# Mutating a minibinder against a Bacillaceae replication-relaxation protein

The target, a Bacillaceae replication-relaxation protein or possibly one domain of it: MLKQRDRNIIQALQLFRCLSRDQISSLFFSKLKNPITSTNYVLKRLRREGYIMANENHVPYIYFSNPPAIKFNSQKVNHYLAIADFYISVNRYSKPSVFHVEPRYGANFMQPDIFMIWNGTPIFVEIQNSIYSASLMNEKFNRYLHYYQSNEWKNEGWNLTKEPCFPLIWIVSKKTNYPLSFADLTIIQTSDVESFISNDLFV

The starting design, an 82-residue minibinder: SKQFKKPFEFLKSLREMLKGDDTDFLLKDLKKNIPVLMAGDRAKYYANKVVSYAKKRFGADSDVAKEILKLMRDAVKEVRKR

Folding the sequences together gives this model.
Amino acid sequence: MLKQRDRNIIQALQLFRCLSRDQISSLFFSKLKNPITSTNYVLKRLRREGYIMANENHVPYIYFSNPPAIKFNSQKVNHYLAIADFYISVNRYSKPSVFHVEPRYGANFMQPDIFMIWNGTPIFVEIQNSIYSASLMNEKFNRYLHYYQSNEWKNEGWNLTKEPCFPLIWIVSKKTNYPLSFADLTIIQTSDVESFISNDLFV
Amino acid sequence: SKQFKKPFEFLKSLREMLKGDDTDFLLKDLKKNIPVLMAGDRAKYYANKVVSYAKKRFGADSDVAKEILKLMRDAVKEVRKR
């Protein structure tokens, strides 16, 4: 009844909380002759059969699992769309082996937008679309420092059999010159994925 | 210059060297310790840390930071050939 691609689409909607039609097309239909037409056909079928839902007040439509992980009018919809755009961009170069959306580390620790392992390198990612004050950014990164100092990161499964390393912290933002003085943290600020890749350290 | 056995010990020493102004010694010491950084499964991780330290200290557009980036890029490329 469900094809493997259908199941992969449903799983992606759960992982990313929501996806636009164009994002689904990029992830699953990009190599087809008529990717948008094929995407629309499959999504119409999955909606009709009750596996997914759509918000029709957005063009292109925004799709959700059934039941949805977030409300259609949630203030976080654009944030999750930005996380998915980031994944699509990095996946164009190399597929992350681990990609977690808004993983939880504890009440007093940081809340990164993404944790990923990309080309063997563990990375926390902050998708910073709004320009914060220097004070707010330093507050955010004090919570990363607190997590670093706790040593709990050494117990993560990807650290258990290797020399422990604390993930790189990657800020994706229009502003790339936040004054962040954290000697124990490795913070990389870029405007986009392409700027990060242009150093050839990951390609 | 000193050759270290563990990547994190070299990185600690590198951060101390970066406080000074002797860029010729810095580059010589980095070149000597590239093999330690590249030996294990975390070569790209260490390369990113070294480049990040250099860009913060000298500026991303400085000649020194560009040379360090080239050294790290070449080292990572050599690991991929193995």

The site spans the target's strand residues Thr121, Leu168 and Thr186, a loop from Lys162 to Phe166, and the tail from Asp200 to Val203. The binder's helix 3 supplies much of the contact, helped by helices 1 and 4 and a loop. All structures and outcomes here come from computation, not experiment.

## 1. R73Y

Is the R73Y mutant predicted to bind better, worse or the same as the starting design?

Result: Far worse. In helix 4, the binder's Arg73 forms a salt bridge with target Asp200 and a hydrogen bond to the Asn199 backbone. Losing that charge pair is a plausible cause, but the mutant cannot be placed reliably, so its contacts are unknown. Arg73 stays.

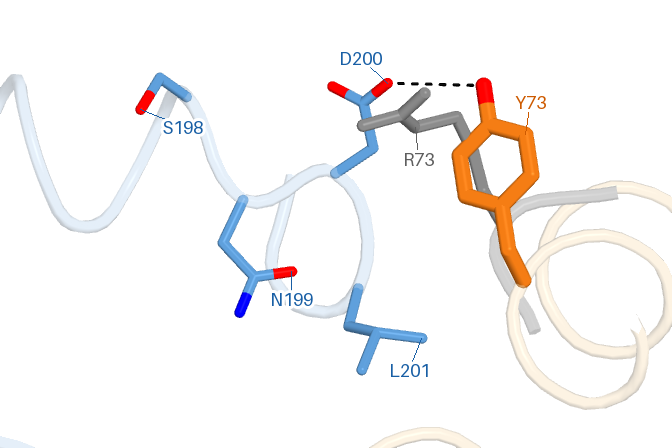
R73Y, with the old side chain gray, the new one orange, and target Ser198, Asn199, Asp200 and Leu201 blue. In every panel, a dashed line is a polar contact in that particular model; only those that persist from model to model count as bonds in the text.

## 2. S52Y

Which way does the predicted affinity move with S52Y?

Result: Upward. Ser52, in the binder's helix 3, hardly reaches target Thr186 and Ile187, whereas tyrosine rests against both. The ring probably fills spare room along this strand, outweighing contacts lost by binder Phe8 and Val51. This mutant becomes the running best.

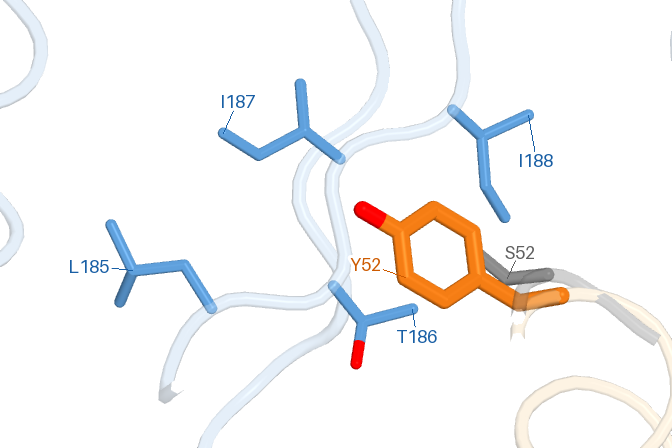
S52Y beside target Leu185, Thr186, Ile187 and Ile188.

## 3. K56G

Is it true, as my colleague thinks, that K56G binds more poorly than the running best?

Result: Yes, predicted binding is weaker. The binder's Lys56, in helix 3, hydrogen-bonds to the backbone of target Leu180, while glycine makes no lasting contact. Glycine may also loosen the helix. Lys56 is kept.

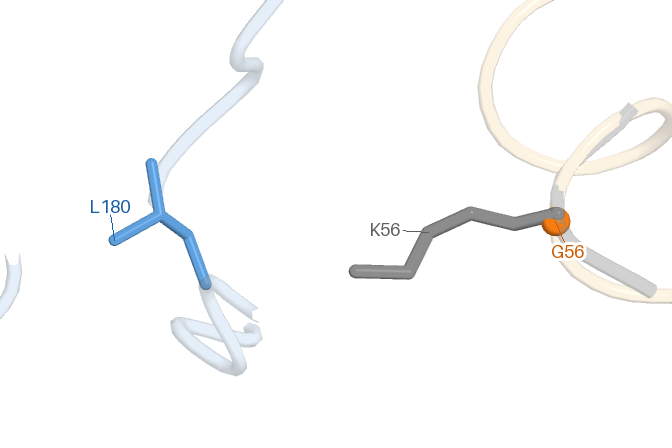
K56G with target Leu180.

## 4. R42N

Does R42N come out better, worse or the same as the running best?

Result: Worse, by prediction. From a binder loop, Arg42 hydrogen-bonds to target Asn159 and touches Cys165. Asparagine retains only the Cys165 contact, probably because it is too short to reach Asn159. The mutation is dropped.

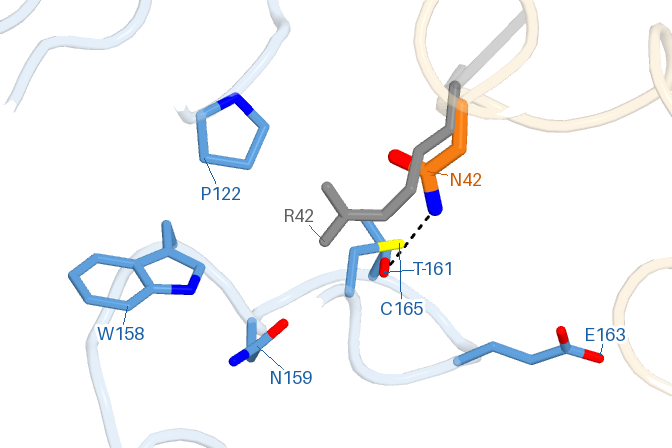
R42N near target Trp158, Asn159, Glu163 and Cys165.

## 5. K44R

In which direction does K44R take the computed affinity?

Result: Sharply upward. Both side chains lie against target Asn119 and Phe202 from helix 3, but arginine adds a hydrogen bond to the Phe202 backbone. Binder Tyr46, Val51 and Arg80 also gain contacts with target Cys165, Leu201 and Val203, respectively. Arginine's broad end group may help settle the target's tail against the binder. K44R joins S52Y in the running best.

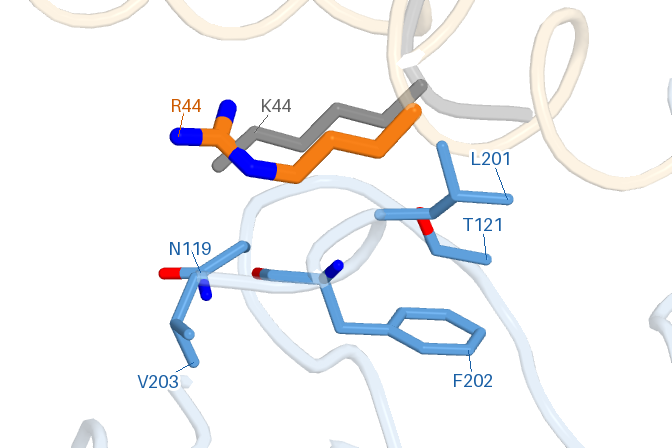
K44R with target Asn119, Phe202 and Val203.

## 6. Y45S

My colleague expects Y45S to match the running best. Do the predictions agree?

Result: No, it is predicted to bind far more weakly. The binder's Tyr45, in helix 3, nestles among target Thr121, Cys165, Phe166 and Leu168, with hydrogen bonds to Thr121 and the Phe166 backbone. Serine merely touches Thr121, presumably leaving a gap that new contacts from binder Pro7 and Lys49 cannot offset. Tyr45 stays.

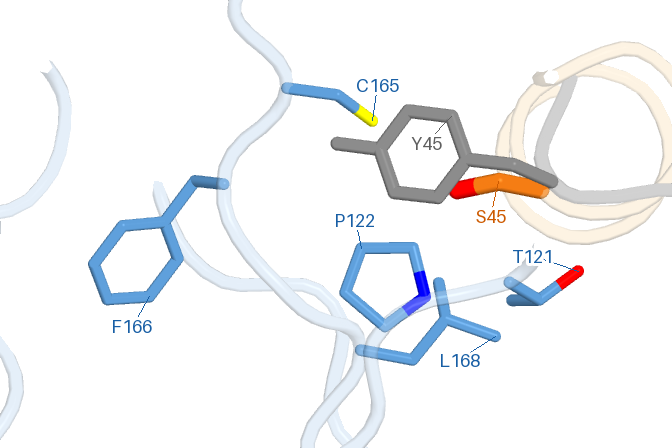
Y45S among target Thr121, Cys165, Phe166 and Leu168.

## 7. L69M

For predicted binding, is L69M better, worse or the same as the running best?

Result: About the same. In helix 4, the binder's Leu69 touches target Leu201, while methionine touches Asn199 instead. This looks like an even trade, and leucine is retained.

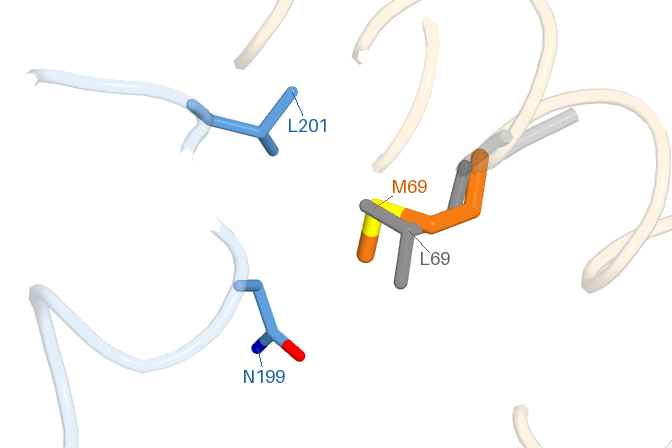
L69M near target Asn199 and Leu201.

## 8. K56R

Where does the modelled affinity go with K56R?

Result: It stays roughly put. In the running best, binder Lys56 now only grazes target Leu180, as does arginine. Binder Tyr46 loses its contact with target Cys165 at little apparent cost. Given the glycine result, a long, helix-friendly residue may matter more here than a particular bond. Lys56 remains.

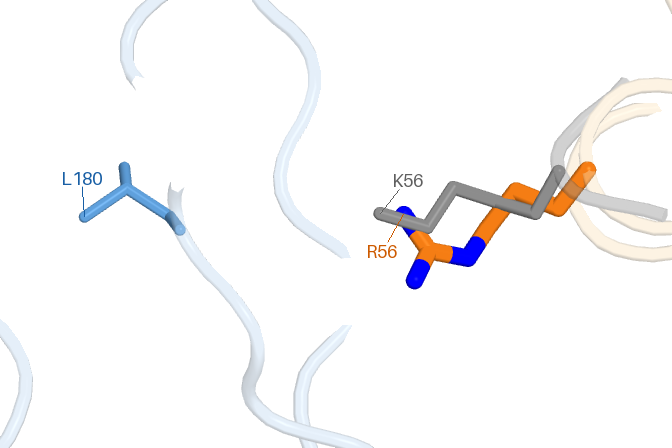
K56R with target Leu180.

## 9. R44P

A colleague suspects that R44P binds more poorly than the running best. What is your opinion?

Result: The prediction supports your colleague. Proline still touches target Phe202, but gives up binder Arg44's contact with Asn119 and its hydrogen bond to the Phe202 backbone. Binder Tyr46 also parts from target Cys165. The compact ring probably cannot span this patch, so Arg44 is kept.

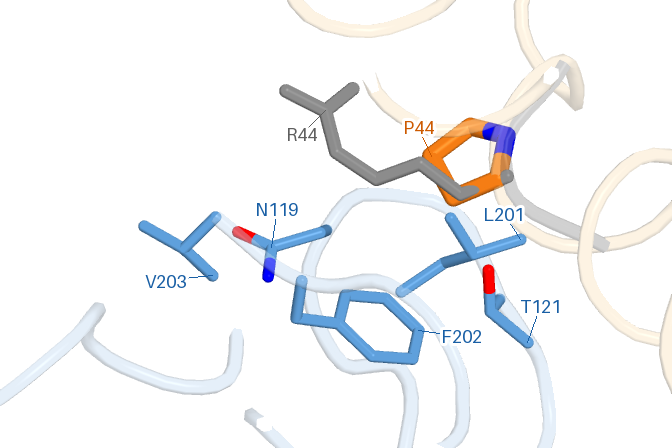
R44P with target Asn119, Phe202 and Val203.

## 10. V51F

Is V51F better, worse or the same as the running best?

Result: Far worse in predicted binding. The binder's Val51, in helix 3, makes a hydrophobic contact with target Leu201. Phenylalanine meets the charged Asp200 instead, which suggests that the ring is too bulky for valine's place. Val51 stays.

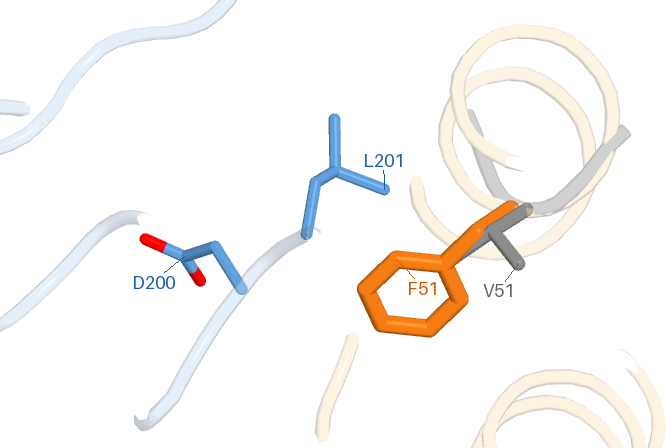
V51F beside target Asp200 and Leu201.

## 11. K49L

Which way does K49L shift the predicted affinity?

Result: Steeply downward. From helix 3, the binder's Lys49 lies along target Leu168 and hydrogen-bonds to Thr186. Leucine touches Thr186 but has no polar tip to bond with it. Elsewhere, binder Phe8 and Arg42 lose hydrogen bonds while other contacts appear, including a salt bridge from binder Lys12 to target Asp184. Lys49 may therefore help hold the binder in position, and it is retained.

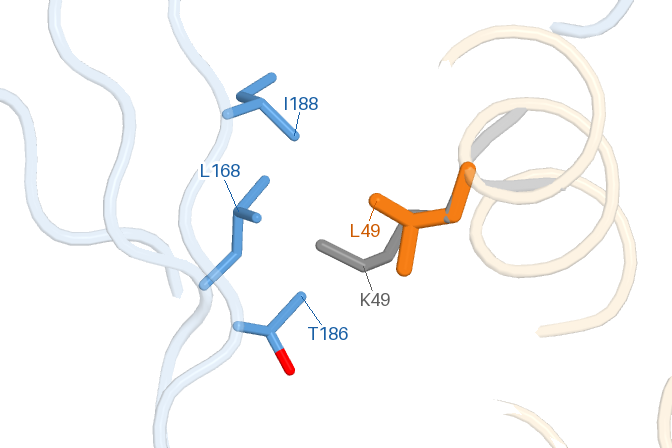
K49L near target Leu168, Thr186 and Ile188, with the old binder laid onto the new pose.

## 12. Y45K

Is my colleague right that Y45K binds the target comparably to the running best?

Result: No, predicted binding is far weaker. No dependable arrangement emerges for this complex, so the lysine's contacts are unknown. Since serine also fares badly, the largely nonpolar patch of target Cys165, Phe166 and Leu168 seems to favor binder Tyr45's ring and hydrogen bonding. The running best is unchanged.

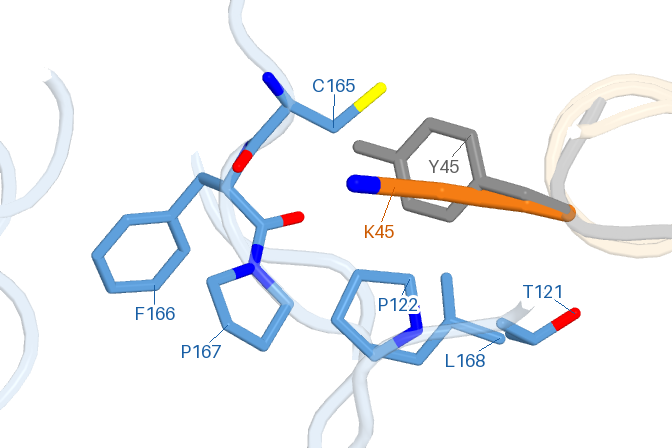
Y45K laid onto the earlier design's pose, with target Thr121, Cys165, Phe166 and Leu168.

## 13. F8S

Is F8S expected to bind better, worse or the same as the running best?

Result: Better. In helix 1, the binder's Phe8 touches target Glu163 and hydrogen-bonds to it through the backbone. Serine keeps both interactions and adds a side-chain hydrogen bond, so its hydroxyl likely suits the carboxylate better than a nonpolar ring does. Binder Lys6 also reaches Glu163 and binder Arg44 engages target Val203, although some contacts with target Cys165 and Leu201 disappear. F8S is carried forward.

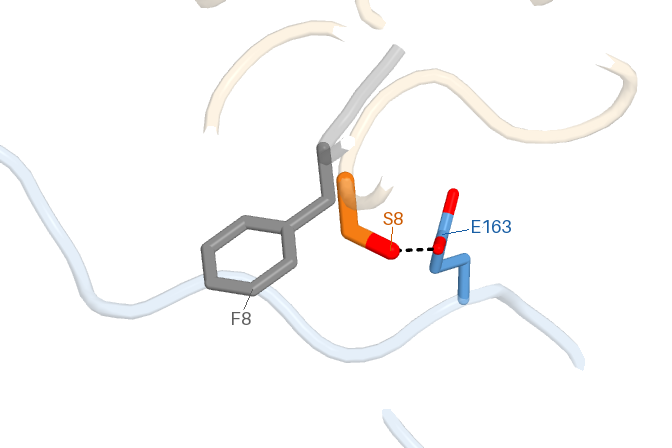
F8S beside target Glu163.

## 14. R44L

In which direction does the computed affinity move with R44L?

Result: Neither way to speak of. Like the binder's Arg44, leucine lies against target Asn119, Phe202 and Val203. The hydrogen bond to the Val203 backbone goes, as does binder Asn48's contact with target Leu168. Covering this patch thus seems to matter more than charge or hydrogen bonding, at least with Ser8 present. Arg44 stays.

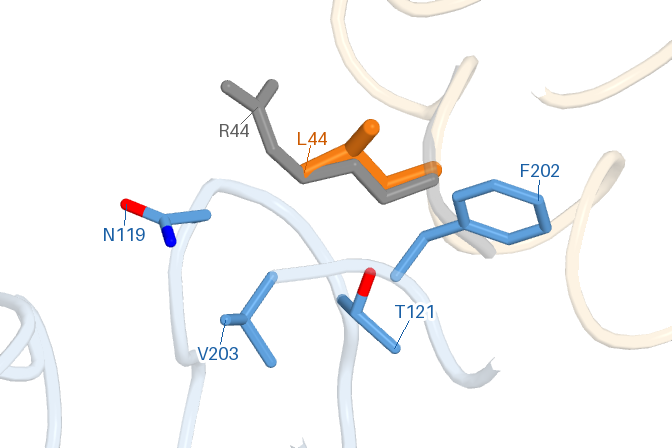
R44L with target Asn119, Thr121, Phe202 and Val203.

## 15. L69H

Does L69H bind more poorly than the running best, as my colleague believes?

Result: No, predicted binding is comparable. The binder's Leu69 now touches target Asp200 and Phe202, whereas histidine meets Asn199 and Leu201 and hydrogen-bonds to the Asn199 backbone. Binder Arg44 and Asn48 switch backbone partners along the target's tail, which may be pliable enough to accommodate leucine, methionine or histidine. The mutation is not kept.

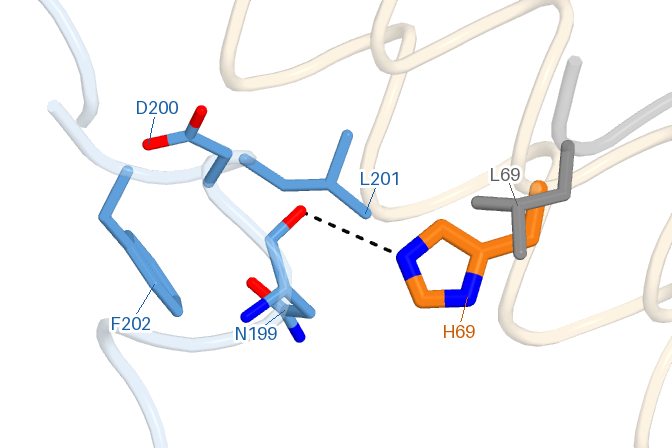
L69H near target Asn199, Asp200, Leu201 and Phe202.

## What does this target want from a binder?

The best design overall carries F8S, K44R and S52Y, and is predicted to bind far better than the start, with a confidently modelled interface.

Its sequence: SKQFKKPSEFLKSLREMLKGDDTDFLLKDLKKNIPVLMAGDRARYYANKVVYYAKKRFGADSDVAKEILKLMRDAVKEVRKR

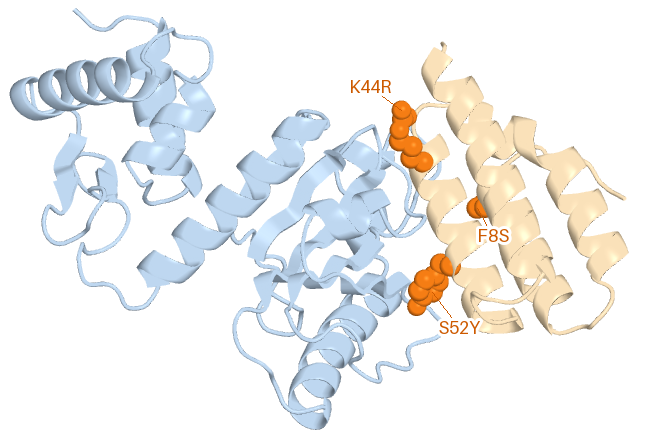
The whole final complex, with the target pale blue, the binder pale orange and the side chains that differ from the start as orange spheres.

The predictions favor an interface centered on the binder's helix 3. They call for tyrosine at 45 against target Cys165, Phe166 and Leu168, lysine at 49 bonding to target Thr186, and tyrosine at 52 along the same strand. Position 44 does well with arginine or leucine spanning target Asn119 and the tail.

Around this core, they favor polar partners: binder Ser8 for target Glu163, binder Arg42 for target Asn159, and binder Arg73 for target Asp200. Binder position 56 accepts lysine or arginine, and 69 tolerates leucine, methionine or histidine.

They argue against serine or lysine at binder position 45, leucine at 49, a bulky ring at 51 and tyrosine at 73, and less strongly against asparagine at 42, proline at 44 and glycine at 56.